Client: The target is a bacterial antibiotic biosynthesis monooxygenase.

Target sequence: MEREVIAIWKVRASETERVLGLLPALAAQTRGEEGNIFYSVYRSETDPNEFILHECYADEHAADAHRKSDHYQNIVVAEIIPHLESRTVTVVKKLL

Starting minibinder: MREFLEELERVAREIEGEPFEEQMTILARLLYGWRSALTPAEQREAIRAIKEALARLAEAQGGAVAS

Structure prediction before any mutation:
Amino acid sequence: MEREVIAIWKVRASETERVLGLLPALAAQTRGEEGNIFYSVYRSETDPNEFILHECYADEHAADAHRKSDHYQNIVVAEIIPHLESRTVTVVKKLL
Amino acid sequence: MREFLEELERVAREIEGEPFEEQMTILARLLYGWRSALTPAEQREAIRAIKEALARLAEAQGGAVAS
Repeated sequence: MEREVIAIWKVRASETERVLGLLPALAAQTRGEEGNIFYSVYRSETDPNEFILHECYADEHAADAHRKSDHYQNIVVAEIIPHLESRTVTVVKKLL
Repeated sequence: MREFLEELERVAREIEGEPFEEQMTILARLLYGWRSALTPAEQREAIRAIKEALARLAEAQGGAVAS
């Protein structure tokens, strides 16, 4: 079963520019994963410190492989998560 | 490095009851707070230790949690 995820990252304002600079490499490397179906990053037009990630993986194993990847650990865990004021992750199913 | 690993183990045990996404956030912030006390080689090892701790925490919650 595909694993589709929506994440919302609210970045501490002093760190937003640096986090923004990390997103191209993160997206490119995630899209290079065998099991990644798509990976899209959006920036809120009403809160410049807020990013929305829409991701889909071939199955639960592929989603787990993403979390275990070097780019996830070195970029998301090590360089992004510590600077988030809030982080939500919601597993979703397309309804309509 | 030894002190970091000891604190990681203590914190991981303390947060076993938290939701997995909060566990990830807490451990990522722990690593960040220690980074100036660790050499680059130690930081890479610390990242690996965080990955292993998160895997154990996910297992303790009765299965994988989607990210």

Consultant: Every structure here, and every rise or fall in binding, is a computed prediction that no measurement has confirmed.

Client: What happens with A28M and Y32F, both in the binder's second helix?

Consultant: Computed binding goes down. A28 nestles against target V77, I81 and P82, while Y32 lies against target P82 and H83. The new design has no reliable placement. Methionine may crowd the alanine's space, but its effect cannot be separated from losing the tyrosine hydroxyl.

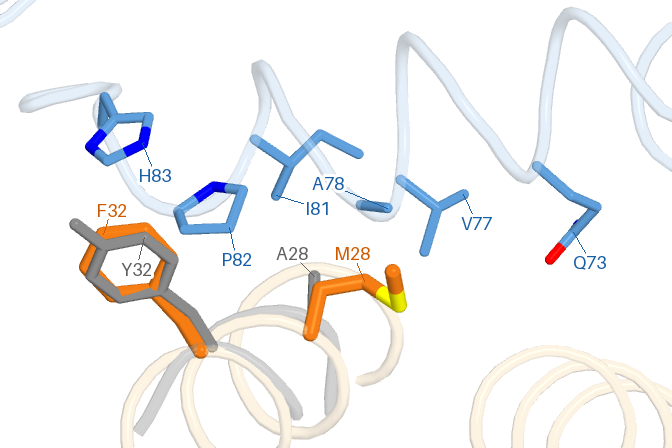
Y32F and A28M, overlaid on the earlier pose, with old side chains gray, new ones orange and target residues, including V77, I81, P82 and H83, blue. In every panel, a dashed line is a polar contact in that particular model; the discussion ignores those that don't recur across predictions.

Client: How about T25Y in the second helix, with A66E in the tail?

Consultant: That pair lowers computed binding. T25 rests on target I81, and A66 only grazes target R3, R67, V89 and V91. Tyrosine's bulk or glutamate's charge could interfere, but the new contacts are uncertain.

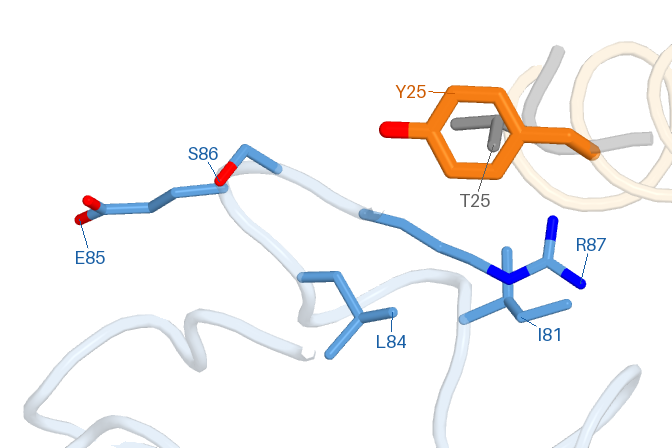
T25Y near target I81, L84 and R87.

Client: And A55D, in the third helix?

Consultant: Computed binding drops, so the starting design remains the current lead. A55 has no lasting contact with the target, and the aspartate design cannot be placed reliably, so the contacts do not explain this result.

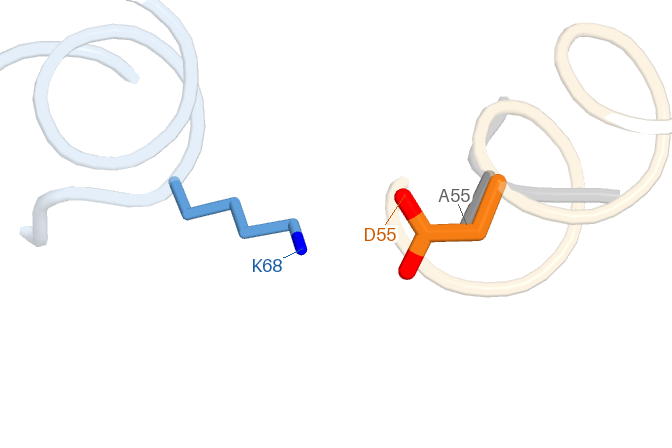
A55D, overlaid on the earlier pose, near target K68.

Client: What does E21D do in the second helix?

Consultant: It sends computed binding down. E21 forms a salt bridge with target R87 and leans on target V89. Aspartate keeps the charge but is one carbon shorter, so it may not reach them. No dependable complex emerges.

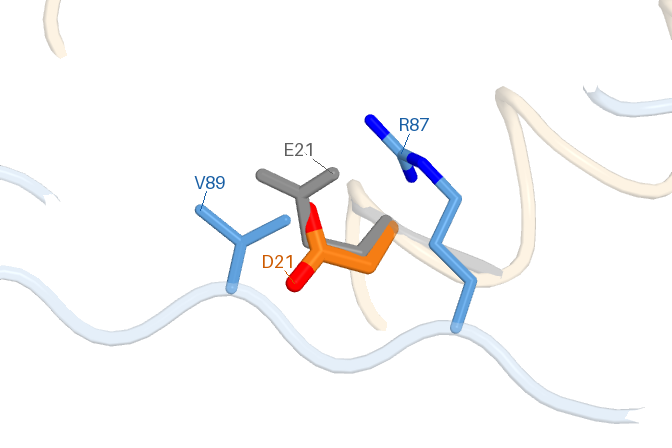
E21D, overlaid on the earlier pose, with target R87 and V89.

Client: What about Y32E together with Q43R in the third helix?

Consultant: Computed binding goes up sharply, and this design becomes the current lead. E32 keeps the tyrosine's contacts with target P82 and H83. Where Q43 has no regular partner, R43 forms a salt bridge with target E79 and hydrogen-bonds to the backbone of target A78. Arginine's long, positive side chain suits that pairing of an acid and a backbone carbonyl, which plausibly helps, though neither swap can take the credit alone.

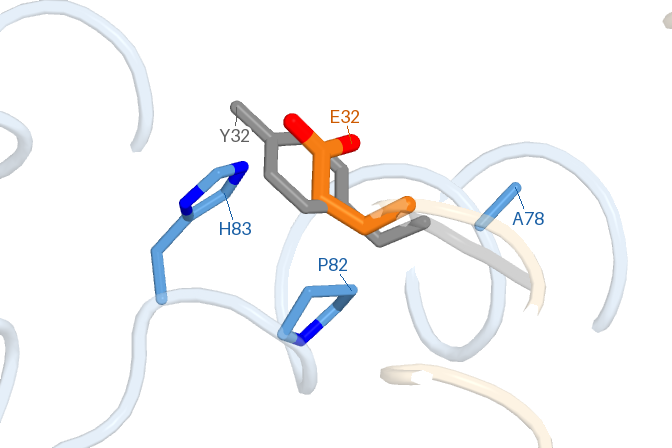
Y32E with target A78, P82 and H83.

Client: From that design, how does R43K fare?

Consultant: Computed binding falls steeply, and the binder's position becomes uncertain. Lysine keeps the positive charge but lacks arginine's broad, flat set of hydrogen-bond donors, which may be needed to hold target E79 and the A78 backbone together.

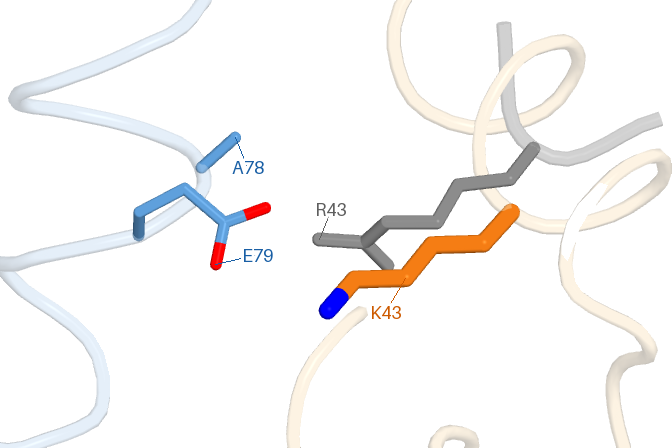
R43K with target A78 and E79.

Client: And A28V?

Consultant: It takes computed binding far down, with no trustworthy complex. Alanine's methyl group fits among target V77, I81 and P82. Valine is also hydrophobic, but it branches close to the backbone and probably needs more room than this spot offers.

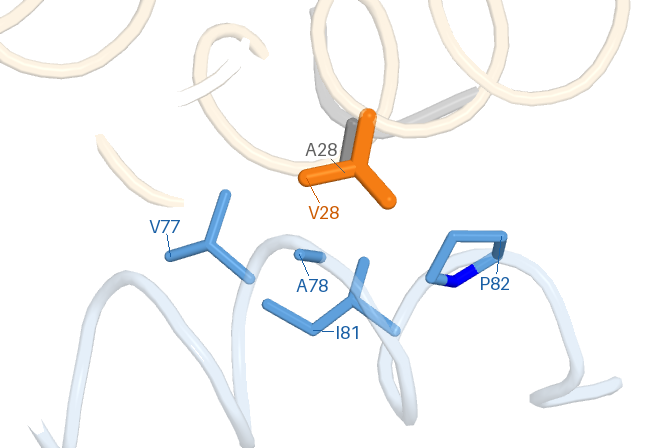
A28V, overlaid on the earlier pose, with target V77, I81 and P82.

Client: What comes of E21W?

Consultant: A large drop in computed binding. Tryptophan cannot replace the glutamate's salt bridge to target R87, and its double ring may be hard to accommodate. Where it would sit is unresolved.

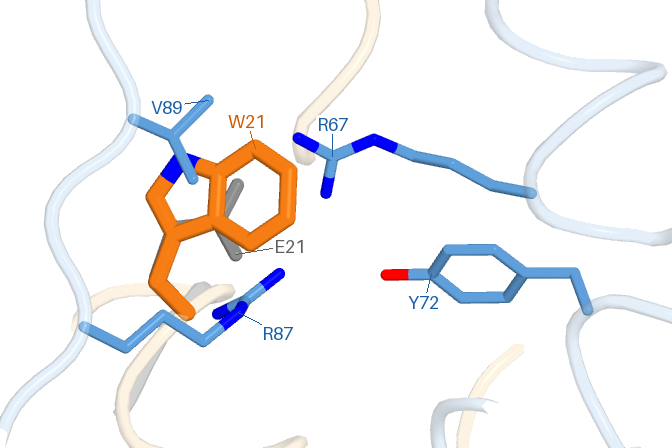
E21W, overlaid on the earlier pose, with target R67, Y72, R87 and V89.

Client: How about E32P?

Consultant: Computed binding goes down heavily. E32 meets target P82 and H83 from within the second helix. Proline lacks the backbone hydrogen that a helix relies on, so it may distort this stretch, and the design finds no settled position.

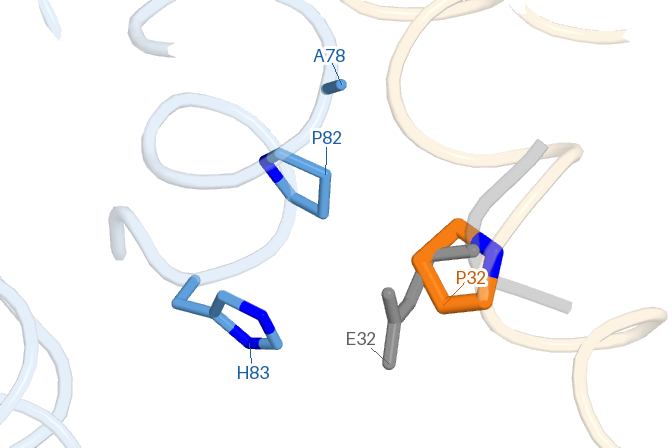
E32P, overlaid on the earlier pose, with target A78, P82 and H83.

Client: What does A28Y give?

Consultant: Much lower computed binding, without a credible bound arrangement. An aromatic ring probably overfills the alanine's niche against target V77, I81 and P82. That agrees with the valine design in suggesting a tight size limit.

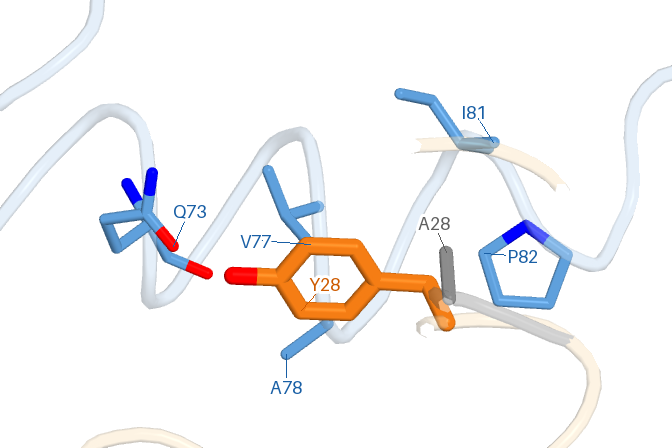
A28Y, overlaid on the earlier pose, with target V77, I81 and P82.

Client: And I50V, in the third helix?

Consultant: Computed binding goes up, and V50 joins E32 and R43 in the current lead. The swap removes one carbon, yet isoleucine and valine both just brush target V77, so the contacts leave the gain unexplained.

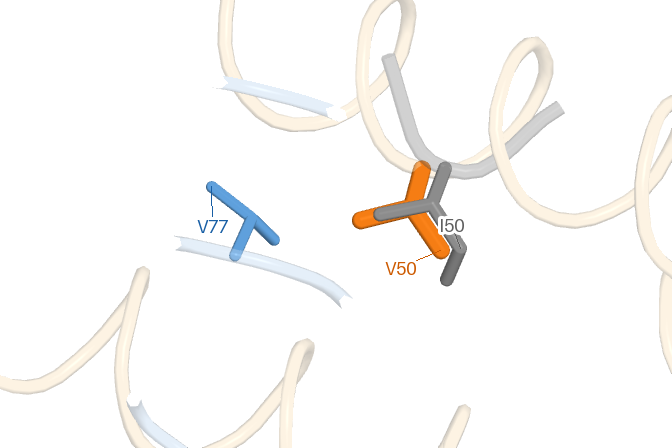
I50V near target V77.

Client: What if E21L and E32V come together?

Consultant: Computed binding plunges, and the new contacts cannot be assigned. E21 pairs with target R87 and touches target V89, while E32 lies against target P82 and H83, near the like-charged target E79. Leucine cannot form the salt bridge, and valine is less suited to helices. Either could outweigh any relief from charge repulsion.

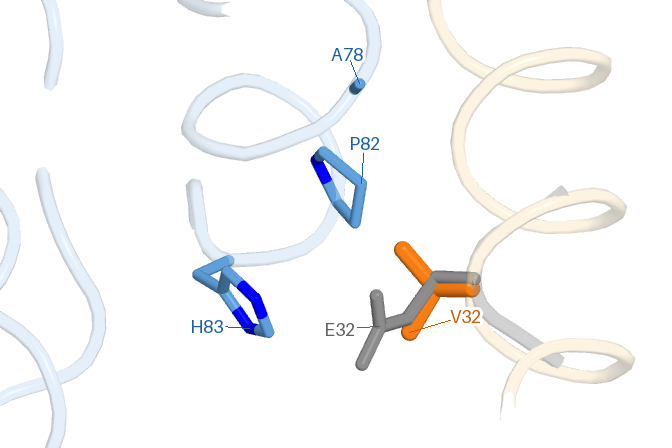
E32V, overlaid on the earlier pose, with target A78, P82 and H83.

Client: How does R43Y do?

Consultant: Computed binding is far lower, with no clear docking position. Tyrosine has no positive charge for target E79, and its rigid ring is unlikely to reproduce arginine's hydrogen bond to the target's A78 backbone. Taken with lysine, this suggests that both charge and shape matter.

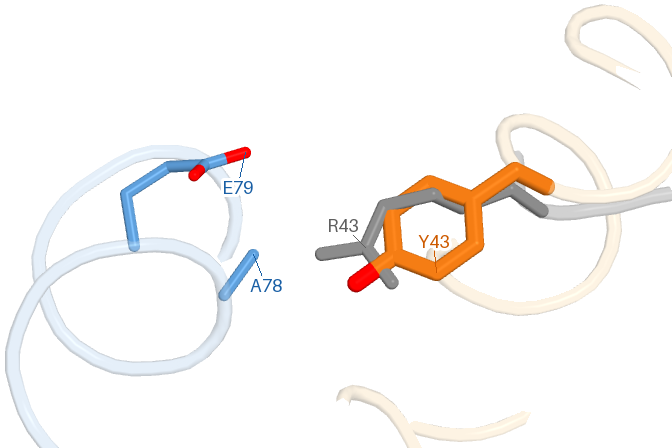
R43Y with target A78 and E79.

Client: And E21S?

Consultant: That brings computed binding down a long way and leaves the complex ill-defined. Serine is neutral and probably too short to reach target R87 or V89. The swaps here all fit a preference for glutamate's combination of length and charge.

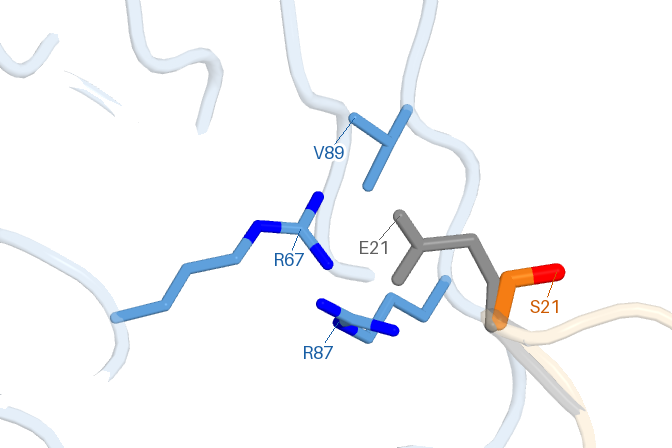
E21S, overlaid on the earlier pose, with target R67, R87 and V89.

Client: What about R29L in the second helix, with I47V in the third?

Consultant: Together they cut computed binding sharply. R29 lies along target P82 and hydrogen-bonds to the target's L84 backbone, while I47 presses against target Q73 and A78. Leucine's side chain cannot make that bond, and valine may leave a gap. With paired swaps and an uncertain structure, neither can be singled out.

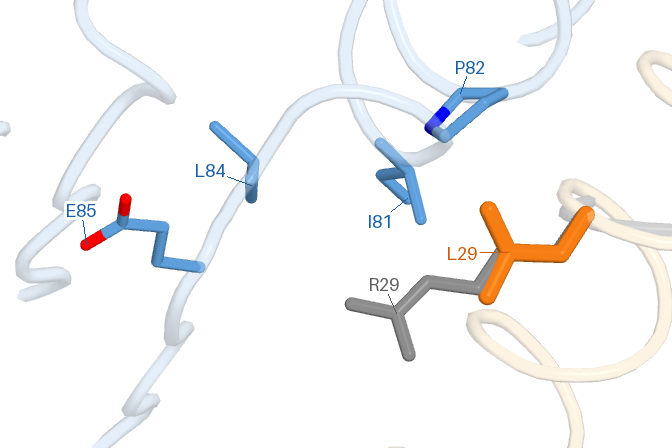
R29L, overlaid on the earlier pose, with target P82 and L84.

Client: What does A55D do on the current lead?

Consultant: Here computed binding rises, and the swap is carried forward. Alanine has no consistent partner, whereas D55 forms a salt bridge with target R67 and rests against target K68, a natural place for an acid. Binder M24 also gains contact with target R67, while binder K51 loses its hydrogen bond to the target's K68 backbone. The same swap lowers computed binding in the starting design, so it may pay off only once the intervening swaps help seat the binder.

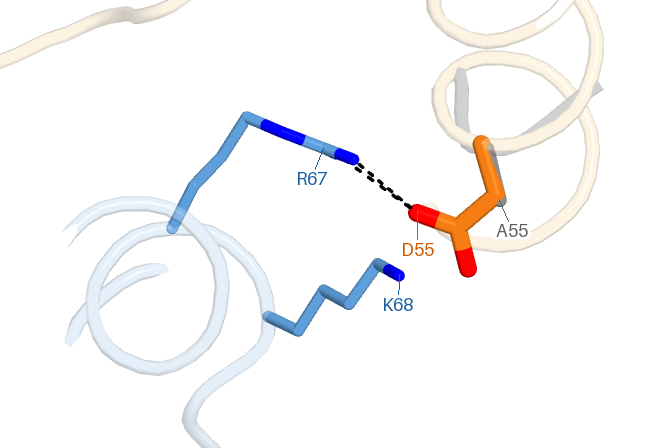
A55D with target R67 and K68.

Client: How about E32W?

Consultant: Computed binding goes far down, and the binder cannot be placed with confidence. Tryptophan removes the like charge near target E79 but may be too bulky against target P82 and H83, even though the starting design's smaller tyrosine ring fits there.

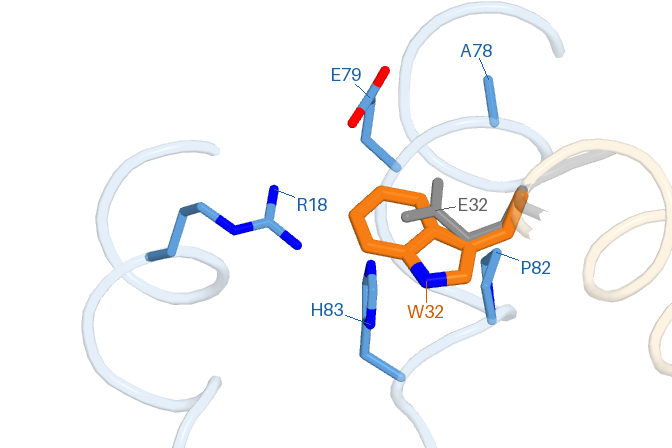
E32W, overlaid on the earlier pose, with target E79, P82 and H83.

Client: And F20Q with A28E, both in the second helix?

Consultant: The result is a steep fall in computed binding, with no convincing complex. F20 lies against target R67, and glutamine gives up that aromatic surface. Glutamate brings bulk and charge to the alanine's nonpolar niche at target V77, I81 and P82. Either or both could be responsible.

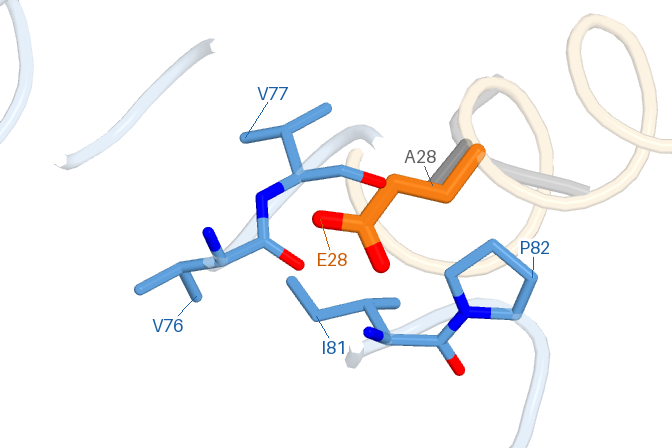
A28E, overlaid on the earlier pose, with target V77, I81 and P82.

Client: What happens with L31F in the second helix and G63R in the tail?

Consultant: Computed binding goes down, so the current lead stands. F31 touches target A78 as leucine does. G63 skims target E60, while R63 finds no steady partner. Binder R35 gains a hydrogen bond to the target's A78 backbone, but binder R43 loses both its own bond there and its salt bridge to target E79. Binder S67 also loses a backbone hydrogen bond to target Y72. Those losses may explain the decline, though they cannot be traced to one swap.

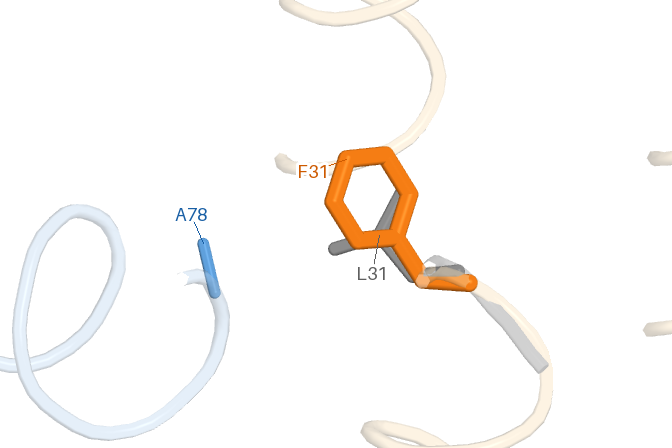
L31F beside target A78.

Client: Which design comes out best overall?

Consultant: The one carrying Y32E, Q43R, I50V and A55D, with a confidently modelled interface and computed binding far above the start.

Its sequence: MREFLEELERVAREIEGEPFEEQMTILARLLEGWRSALTPAERREAIRAVKEALDRLAEAQGGAVAS

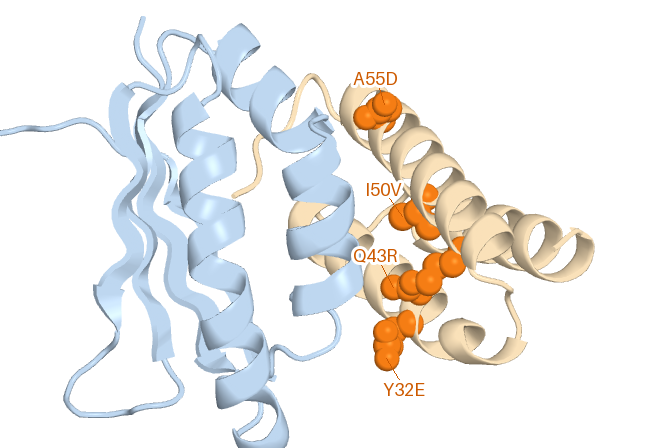
The whole final complex, with the target pale blue, the binder pale orange and side chains that differ from the start as orange spheres.

Client: So what does this target want from a binder?

Consultant: The predictions favor a close fit over the target's nonpolar V77, A78, I81 and P82, supplied by binder M24, T25, A28, L31 and I47, with a small side chain at 28. Around that patch they favor arginine at binder 43 for target E79 and the A78 backbone and, alongside the other retained swaps, aspartate at binder 55 for target R67. Glutamate is preferred at binder 21, although the final model shows only its contact with target V89, without the salt bridge to target R87. Binder R29 bonds to the target's L84 backbone and binder E32 covers target P82 and H83, while valine is favored at binder 50 for unclear reasons.

The predictions argue against enlarging A28, replacing E21 or R43 even with the same charge, and putting proline or tryptophan at binder 32.